Supplementary Note: Serial residue swaps in a nanobody modelled against a transcobalamin-like C-terminal domain

Target, a transcobalamin-like C-terminal domain-containing protein from Bacilli: MKKWLFLMSASATLVACGTEATETAESINQANDLIEVTINVAVDGETIEDGSITSNVEEDAVLFDVMEASFDVEDEDGFITAINGYEQDEDANKYWLFDLNGEMAPVGAQDLELSDGDVVDFNLEELE
Binder, the starting nanobody (VHH): QVQLQESGGGLVQAGGSLRLSCAASGTVSLLLYSGWYRQAPGKERELVASIDVRGSTDYADSVKGRFTISRDNAKNTVYLQMNSLKPEDTAVYYCAVNDYRSKRYTGDFDYWGQGTQVTVSS

Residues were numbered sequentially along each chain as shown, not by an antibody numbering scheme. In the starting model, the nanobody's three binding loops (CDRs) met a target surface that combined acidic residues (Glu76, Asp99, Asp111, Glu125) with nonpolar ones (Phe79, Tyr95, Leu97, Met104, Pro106, Val107, Leu127). From CDR1, Leu30 lay against the target's Tyr95 and Leu127. From CDR2, Asp52 touched Met104, Val53 touched Leu127, and Arg54 formed salt bridges with Asp99 and Glu125. CDR3 supplied Tyr100, Arg101, Lys103, Tyr105 and Thr106, the last two pairing backbone to backbone with the target's Pro106. All structures were computed, and each change in binding reflects how a structure prediction model judged the variant's interface; nothing was measured. Each trial was compared with the best design so far, called the reference.

Trial 1 tested p.Arg54Val in CDR2 of the starting design. Arg54 had formed salt bridges with the target's Asp99 and Glu125. Scored p.Arg54Val; the verdict was a predicted loss, and the reference was retained. Val54 made no steady contact with the target, although the neighbouring Val53 gained one with Leu97. Valine carries no charge, so the two acidic residues were probably left without a partner.

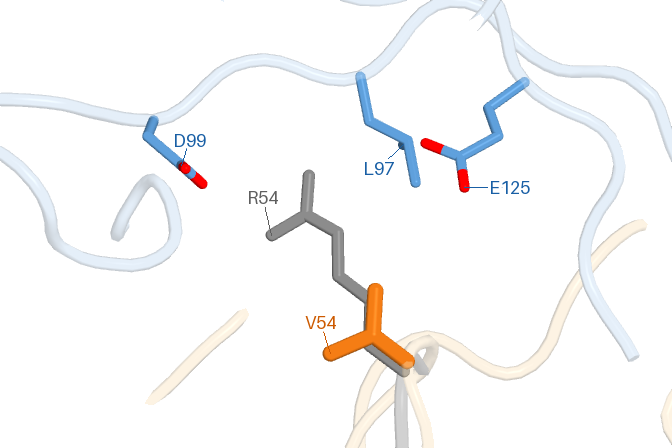
Close-up of p.Arg54Val, with the old side chain in gray, the new one in orange and target residues Leu97, Asp99 and Glu125 in blue. These views use one predicted model apiece and draw its polar contacts as dashes; the discussion ignores those that don't recur across predictions.

Trial 2 tested p.Thr106Met in CDR3. Thr106 had touched the target's Met104 and Pro106 and shared a backbone hydrogen bond with Pro106. The reading of p.Thr106Met was probably no real difference in predicted affinity, and the swap was not carried forward. Met106 kept all of these contacts, and the binder's Val53 additionally reached Met104. The preserved contacts were consistent with the neutral prediction; the longer nonpolar side chain brought no evident benefit.

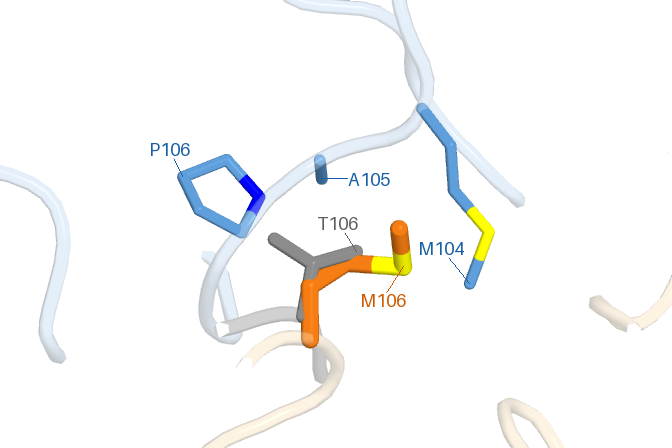
Close-up of p.Thr106Met with target residues Met104, Ala105 and Pro106.

Trial 3 combined p.Tyr33Asp + p.Tyr105Arg. Tyr33, in CDR1, had made no steady contact with the target. Tyr105, in CDR3, had covered the target's Ala105, Pro106, Val107 and Gly108 and shared a backbone hydrogen bond with Pro106. What the pair did, basically, was leave predicted binding as it was, and the reference stood. Asp33 remained without a steady contact. Arg105 kept the backbone bond and its contacts with Pro106, Val107 and Gly108, but not Ala105. Elsewhere, Val53 gained Met104 while Asp52 lost it. The retained backbone bond may have helped to preserve binding, though the two swaps could not be judged separately.

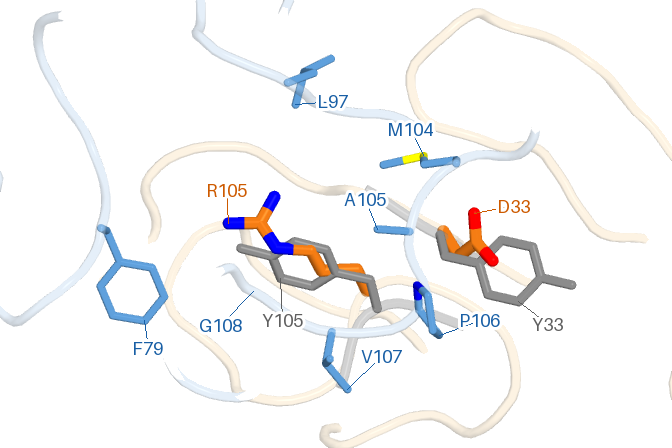
Close-up of p.Tyr33Asp + p.Tyr105Arg with target residues Phe79, Leu97, Met104, Ala105, Pro106, Val107 and Gly108.

Trial 4 tested p.Arg101Lys in CDR3. Arg101 had formed a salt bridge with the target's Glu76 and rested against Phe79. With p.Arg101Lys in place, the binder was predicted to match the reference, which was kept. Lys101 reproduced both contacts. Both side chains are long and positively charged, which probably explains why the exchange made little difference.

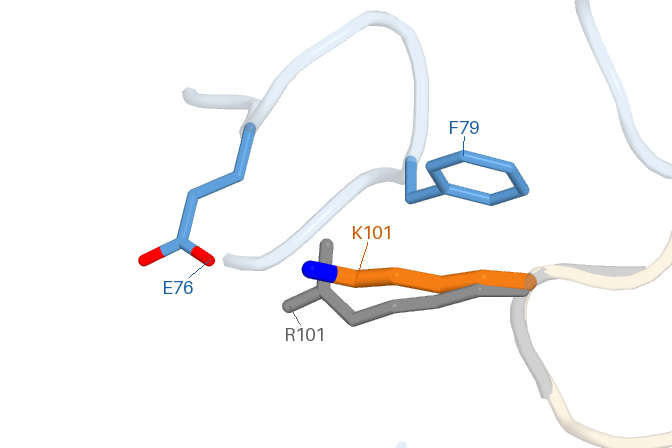
Close-up of p.Arg101Lys with target residues Glu76 and Phe79.

Trial 5 tested p.Tyr105Val in CDR3. Tyr105 had lain over the target's Ala105, Pro106, Val107 and Gly108, with a backbone hydrogen bond to Pro106. Carrying p.Tyr105Val, the binder was, in relation to the reference, predicted to be unchanged in binding, and the swap was not adopted. Val105 kept the backbone bond and touched Met104, Pro106 and Val107. The smaller side chain was still nonpolar, and this was apparently enough to hold the predicted binding level.

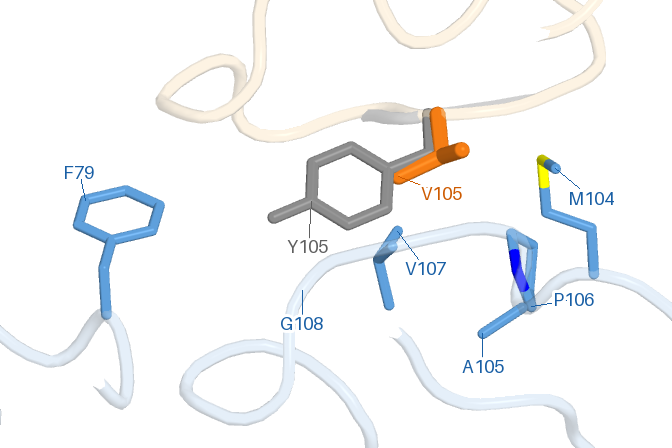
Close-up of p.Tyr105Val with target residues Phe79, Met104, Ala105, Pro106, Val107 and Gly108.

Trial 6 tested p.Tyr100Ala in CDR3. The Tyr100 side chain had formed hydrogen bonds with the target's Gln88 and with the backbone of Ile80 and Trp96, and had also touched Leu97. Scored p.Tyr100Ala; the verdict was a predicted gain, and the variant became the new reference. Ala100 touched only Phe79. Arg101 lost its salt bridge with Glu76 and its contact with Phe79, while Val53 and Arg54 both gained contacts with Leu97. The contacts alone did not explain the gain, since several polar ones disappeared. Less bulk at position 100 may have let the neighbouring loops settle better, but this remains an inference.

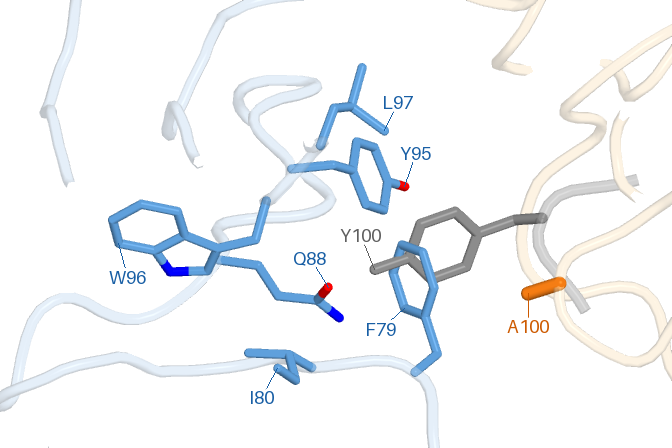
Close-up of p.Tyr100Ala with target residues Phe79, Ile80, Gln88, Tyr95, Trp96 and Leu97.

Trial 7 tested p.Tyr105Pro in the new reference. Here Tyr105 touched the target's Pro106, Val107 and Gly108 and kept its backbone hydrogen bond with Pro106. The reading of p.Tyr105Pro was a probable loss in predicted affinity, and the reference was left unchanged. Pro105 made only faint contact with Pro106 and Val107. The backbone bonds of both residue 105 and Thr106 with the target's Pro106 were gone, while Lys103 gained a contact with Asp111. Proline has no backbone N–H and is conformationally restricted, so it probably disrupted this pairing.

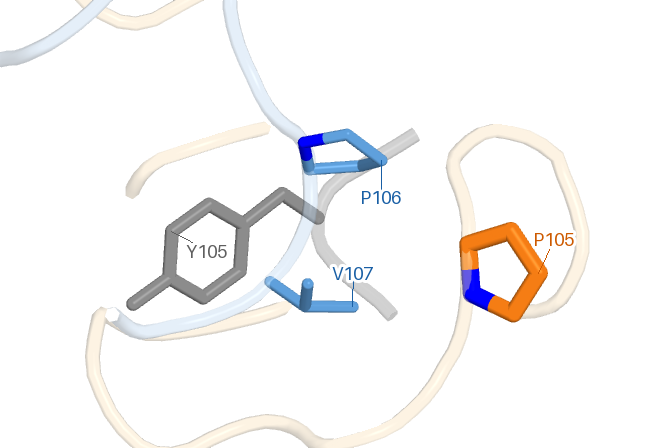
Close-up of p.Tyr105Pro, the old binder laid onto the new pose, with target residues Pro106 and Val107.

Trial 8 tested p.Val53Leu in CDR2. Val53 had touched the target's Leu97 and Leu127. What p.Val53Leu did, basically, was reduce predicted binding, and by a large margin; valine stayed in the reference. Leu53 touched Leu97 and Met104 but no longer Leu127, and Thr106 lost its backbone bond with Pro106. Leucine is just as nonpolar but larger, so a poorer fit is a plausible cause.

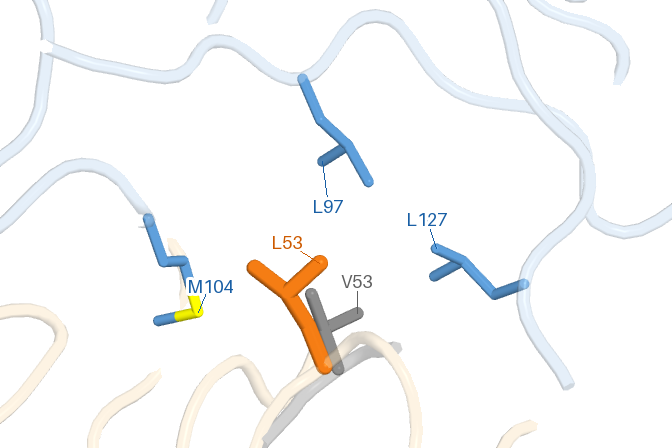
Close-up of p.Val53Leu with target residues Leu97, Met104 and Leu127.

Trial 9 tested p.Asp52Ser in CDR2. Asp52 had touched the target's Met104 and had no charged partner there. With p.Asp52Ser in place, the binder was predicted to match the reference, and Asp52 was retained. Ser52 made the same contact. The aspartate's charge therefore appeared to contribute little at this position.

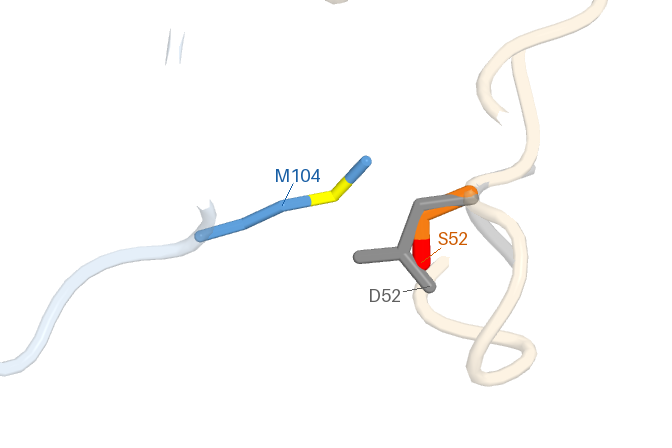
Close-up of p.Asp52Ser with target residue Met104.

Trial 10 tested p.Arg54Asn in CDR2. Arg54 had formed salt bridges with the target's Asp99 and Glu125 and lain against Leu97 and Glu125. Carrying p.Arg54Asn, the binder was, in relation to the reference, predicted to be severely impaired in binding, and the swap was dropped. The model did not place the variant reliably, so no new contacts could be read. Asparagine is polar but shorter and uncharged, and so could not replace the salt bridges.

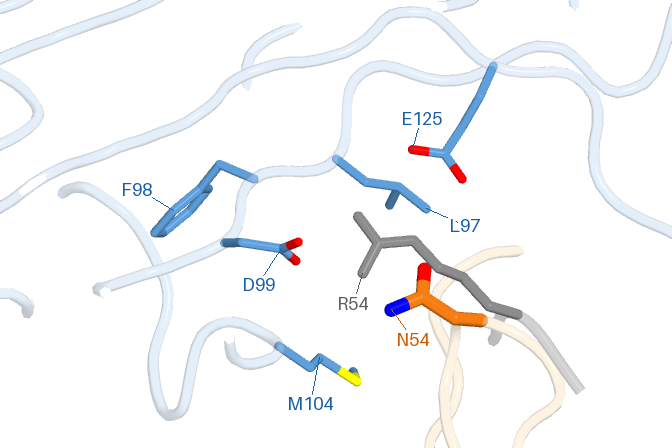
Close-up of p.Arg54Asn, the variant laid onto the earlier design's pose, with target residues Leu97, Phe98, Asp99, Met104 and Glu125.

Trial 11 combined p.Arg54Lys + p.Ala100Val. Arg54 had made the salt bridges and side-chain contacts described in trial 10, and Ala100 had touched the target's Phe79. Scored p.Arg54Lys + p.Ala100Val; the verdict was a predicted loss, and neither swap was kept. Lys54 maintained both salt bridges but not the packing against Leu97 and Glu125, while Val100 still touched Phe79. Positive charge at position 54 was thus not sufficient in this combination, but the loss could not be assigned to either swap.

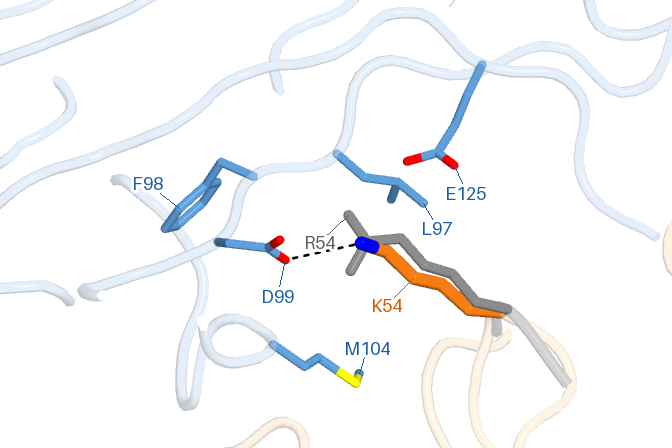
Close-up of p.Arg54Lys with target residues Leu97, Phe98, Asp99, Met104 and Glu125.

Trial 12 combined p.Leu30Trp + p.Ala100Met. Leu30, in CDR1, had touched the target's Tyr95 and Leu127, and Ala100 had touched Phe79. The reading of the pair was a probable and large loss in predicted affinity, so the reference was unchanged. Trp30 and Met100 kept the contacts of the residues they replaced. The losses lay elsewhere: Arg101 gave up a salt bridge with Asp77, and Thr106 its backbone bond with Pro106. Added bulk may have disturbed the surrounding loops, but which swap was responsible was not resolved.

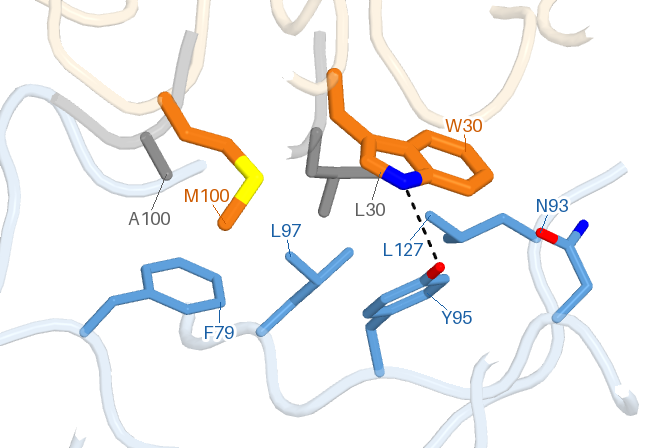
Close-up of p.Leu30Trp + p.Ala100Met with target residues Phe79, Asn93, Tyr95, Leu97 and Leu127.

Trial 13 combined p.Leu32Ile + p.Thr106Tyr. Leu32, in CDR1, had made only marginal contact with the target's Leu97 and Met104. Thr106, in CDR3, had touched Met104 and shared a backbone bond with Pro106. What the pair did, basically, was boost predicted binding, and both swaps entered the reference. Ile32 was as marginal as its predecessor. Tyr106 touched Pro106 but lost the Met104 contact and the backbone bond, and Asp52 also lost Met104. The contacts did not account for the gain, nor could it be divided between the two swaps.

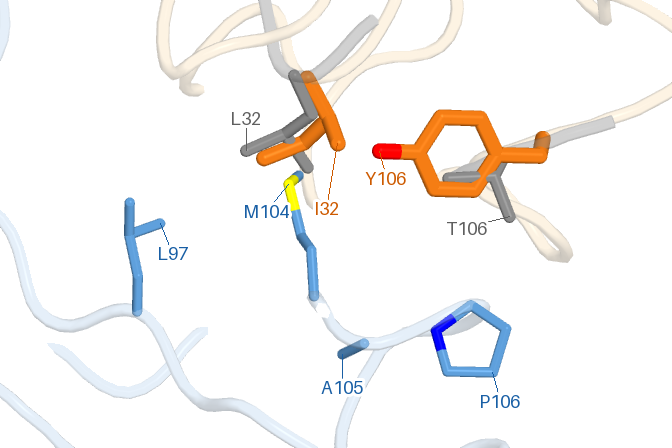
Close-up of p.Leu32Ile + p.Thr106Tyr with target residues Leu97, Met104, Ala105 and Pro106.

Trial 14 tested p.Ser29Leu in CDR1. Ser29 had only grazed the target's Phe79. With p.Ser29Leu in place, the binder was predicted to outperform the reference, and it became the new one. Leu29 lay against Glu76, and the framework residue Asn73 gained a contact with the target's Asn93. The larger leucine side chain probably covered more of the target surface than serine could.

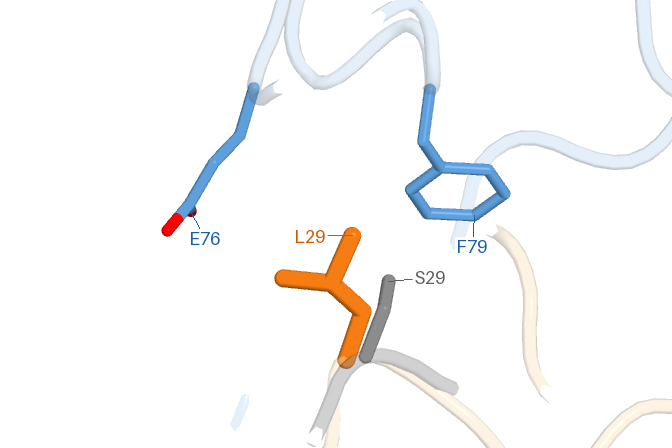
Close-up of p.Ser29Leu with target residues Glu76 and Phe79.

Trial 15 combined p.Ala100Tyr + p.Tyr105Leu, both in CDR3. Ala100 had touched the target's Phe79; Tyr105 had touched Pro106, Val107 and Gly108 and shared a backbone bond with Pro106. Carrying both swaps, the binder was, in relation to the reference, predicted to be severely impaired in binding, and neither was kept. Tyr100 still touched Phe79. Leu105 touched only Pro106 and lost the backbone bond, while Asp52 regained Met104. The lost pairing may have contributed, but restoring the bulky Tyr100 could have done so as well.

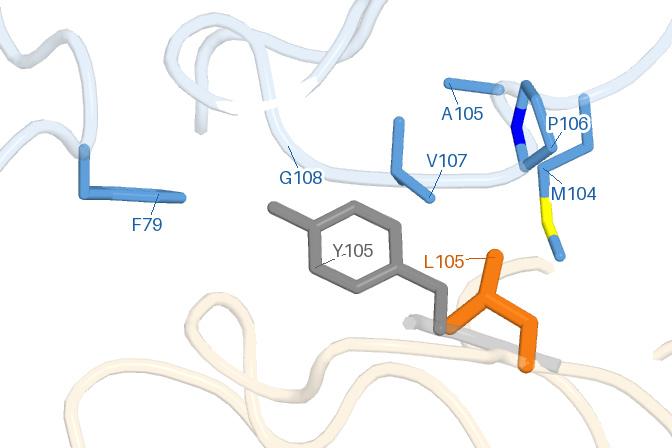
Close-up of p.Tyr105Leu with target residues Phe79, Met104, Ala105, Pro106, Val107 and Gly108.

Trial 16 combined p.Leu30Arg + p.Arg54Thr. Leu30 had touched the target's Phe79, Tyr95 and Leu127. Arg54 had formed salt bridges with Asp99 and Glu125 and touched Met104. Scored p.Leu30Arg + p.Arg54Thr; the verdict was a large predicted loss, and the reference remained in place. The variant had no reliable placement, so its contacts could not be described. The pair put a charge where a nonpolar side chain had been and removed one from beside two acidic residues; either change could have been harmful.

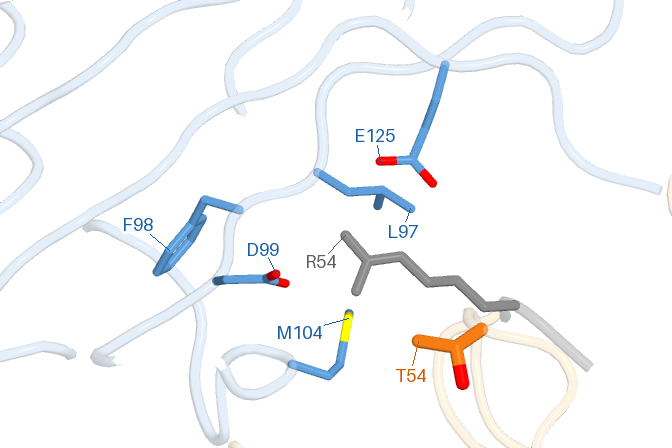
Close-up of p.Arg54Thr, the variant laid onto the earlier design's pose, with target residues Leu97, Phe98, Asp99, Met104 and Glu125.

The best design overall was the one reached in trial 14, which carried p.Ser29Leu + p.Leu32Ile + p.Tyr100Ala + p.Thr106Tyr relative to the start. Its predicted improvement over the starting design was large, and its interface was modelled with confidence. Final binder: QVQLQESGGGLVQAGGSLRLSCAASGTVLLLIYSGWYRQAPGKERELVASIDVRGSTDYADSVKGRFTISRDNAKNTVYLQMNSLKPEDTAVYYCAVNDARSKRYYGDFDYWGQGTQVTVSS

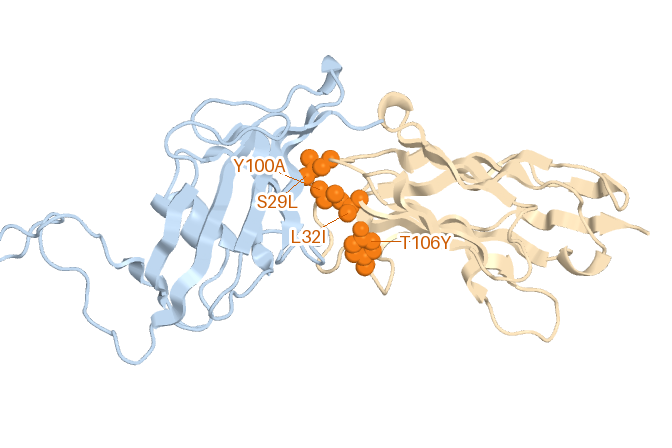
The whole final complex, with the target in pale blue, the binder in pale orange and the side chains that differ from the start as orange spheres.

Taken together, the predictions favored a binder that set positive charge against this target's acidic residues and compact nonpolar side chains against its hydrophobic patch. Position 54 was the clearest case: arginine bridged Asp99 and Glu125, and valine or asparagine alone weakened predicted binding. Lysine kept the bridges but was tried only alongside another swap, in a losing pair. At position 101, arginine and lysine were interchangeable when tested in the starting design. Lys103 bridged Asp111 in the final model but was never varied.

For the hydrophobic patch, the predictions favored valine over leucine at position 53 and leucine at position 29. Leucine at position 30 touched Phe79, Tyr95 and Leu127; tryptophan and arginine there appeared only in losing pairs. Alanine was favored over tyrosine at position 100, and the larger residues tried there later also belonged to losing pairs, so a small side chain is the safer choice. Position 105 accepted valine, and arginine in a neutral pair, while the backbone bond to Pro106 persisted; proline there should be avoided. Tyrosine at position 106 was favored only together with isoleucine at position 32, so its own contribution remains open. Position 52 tolerated loss of its charge.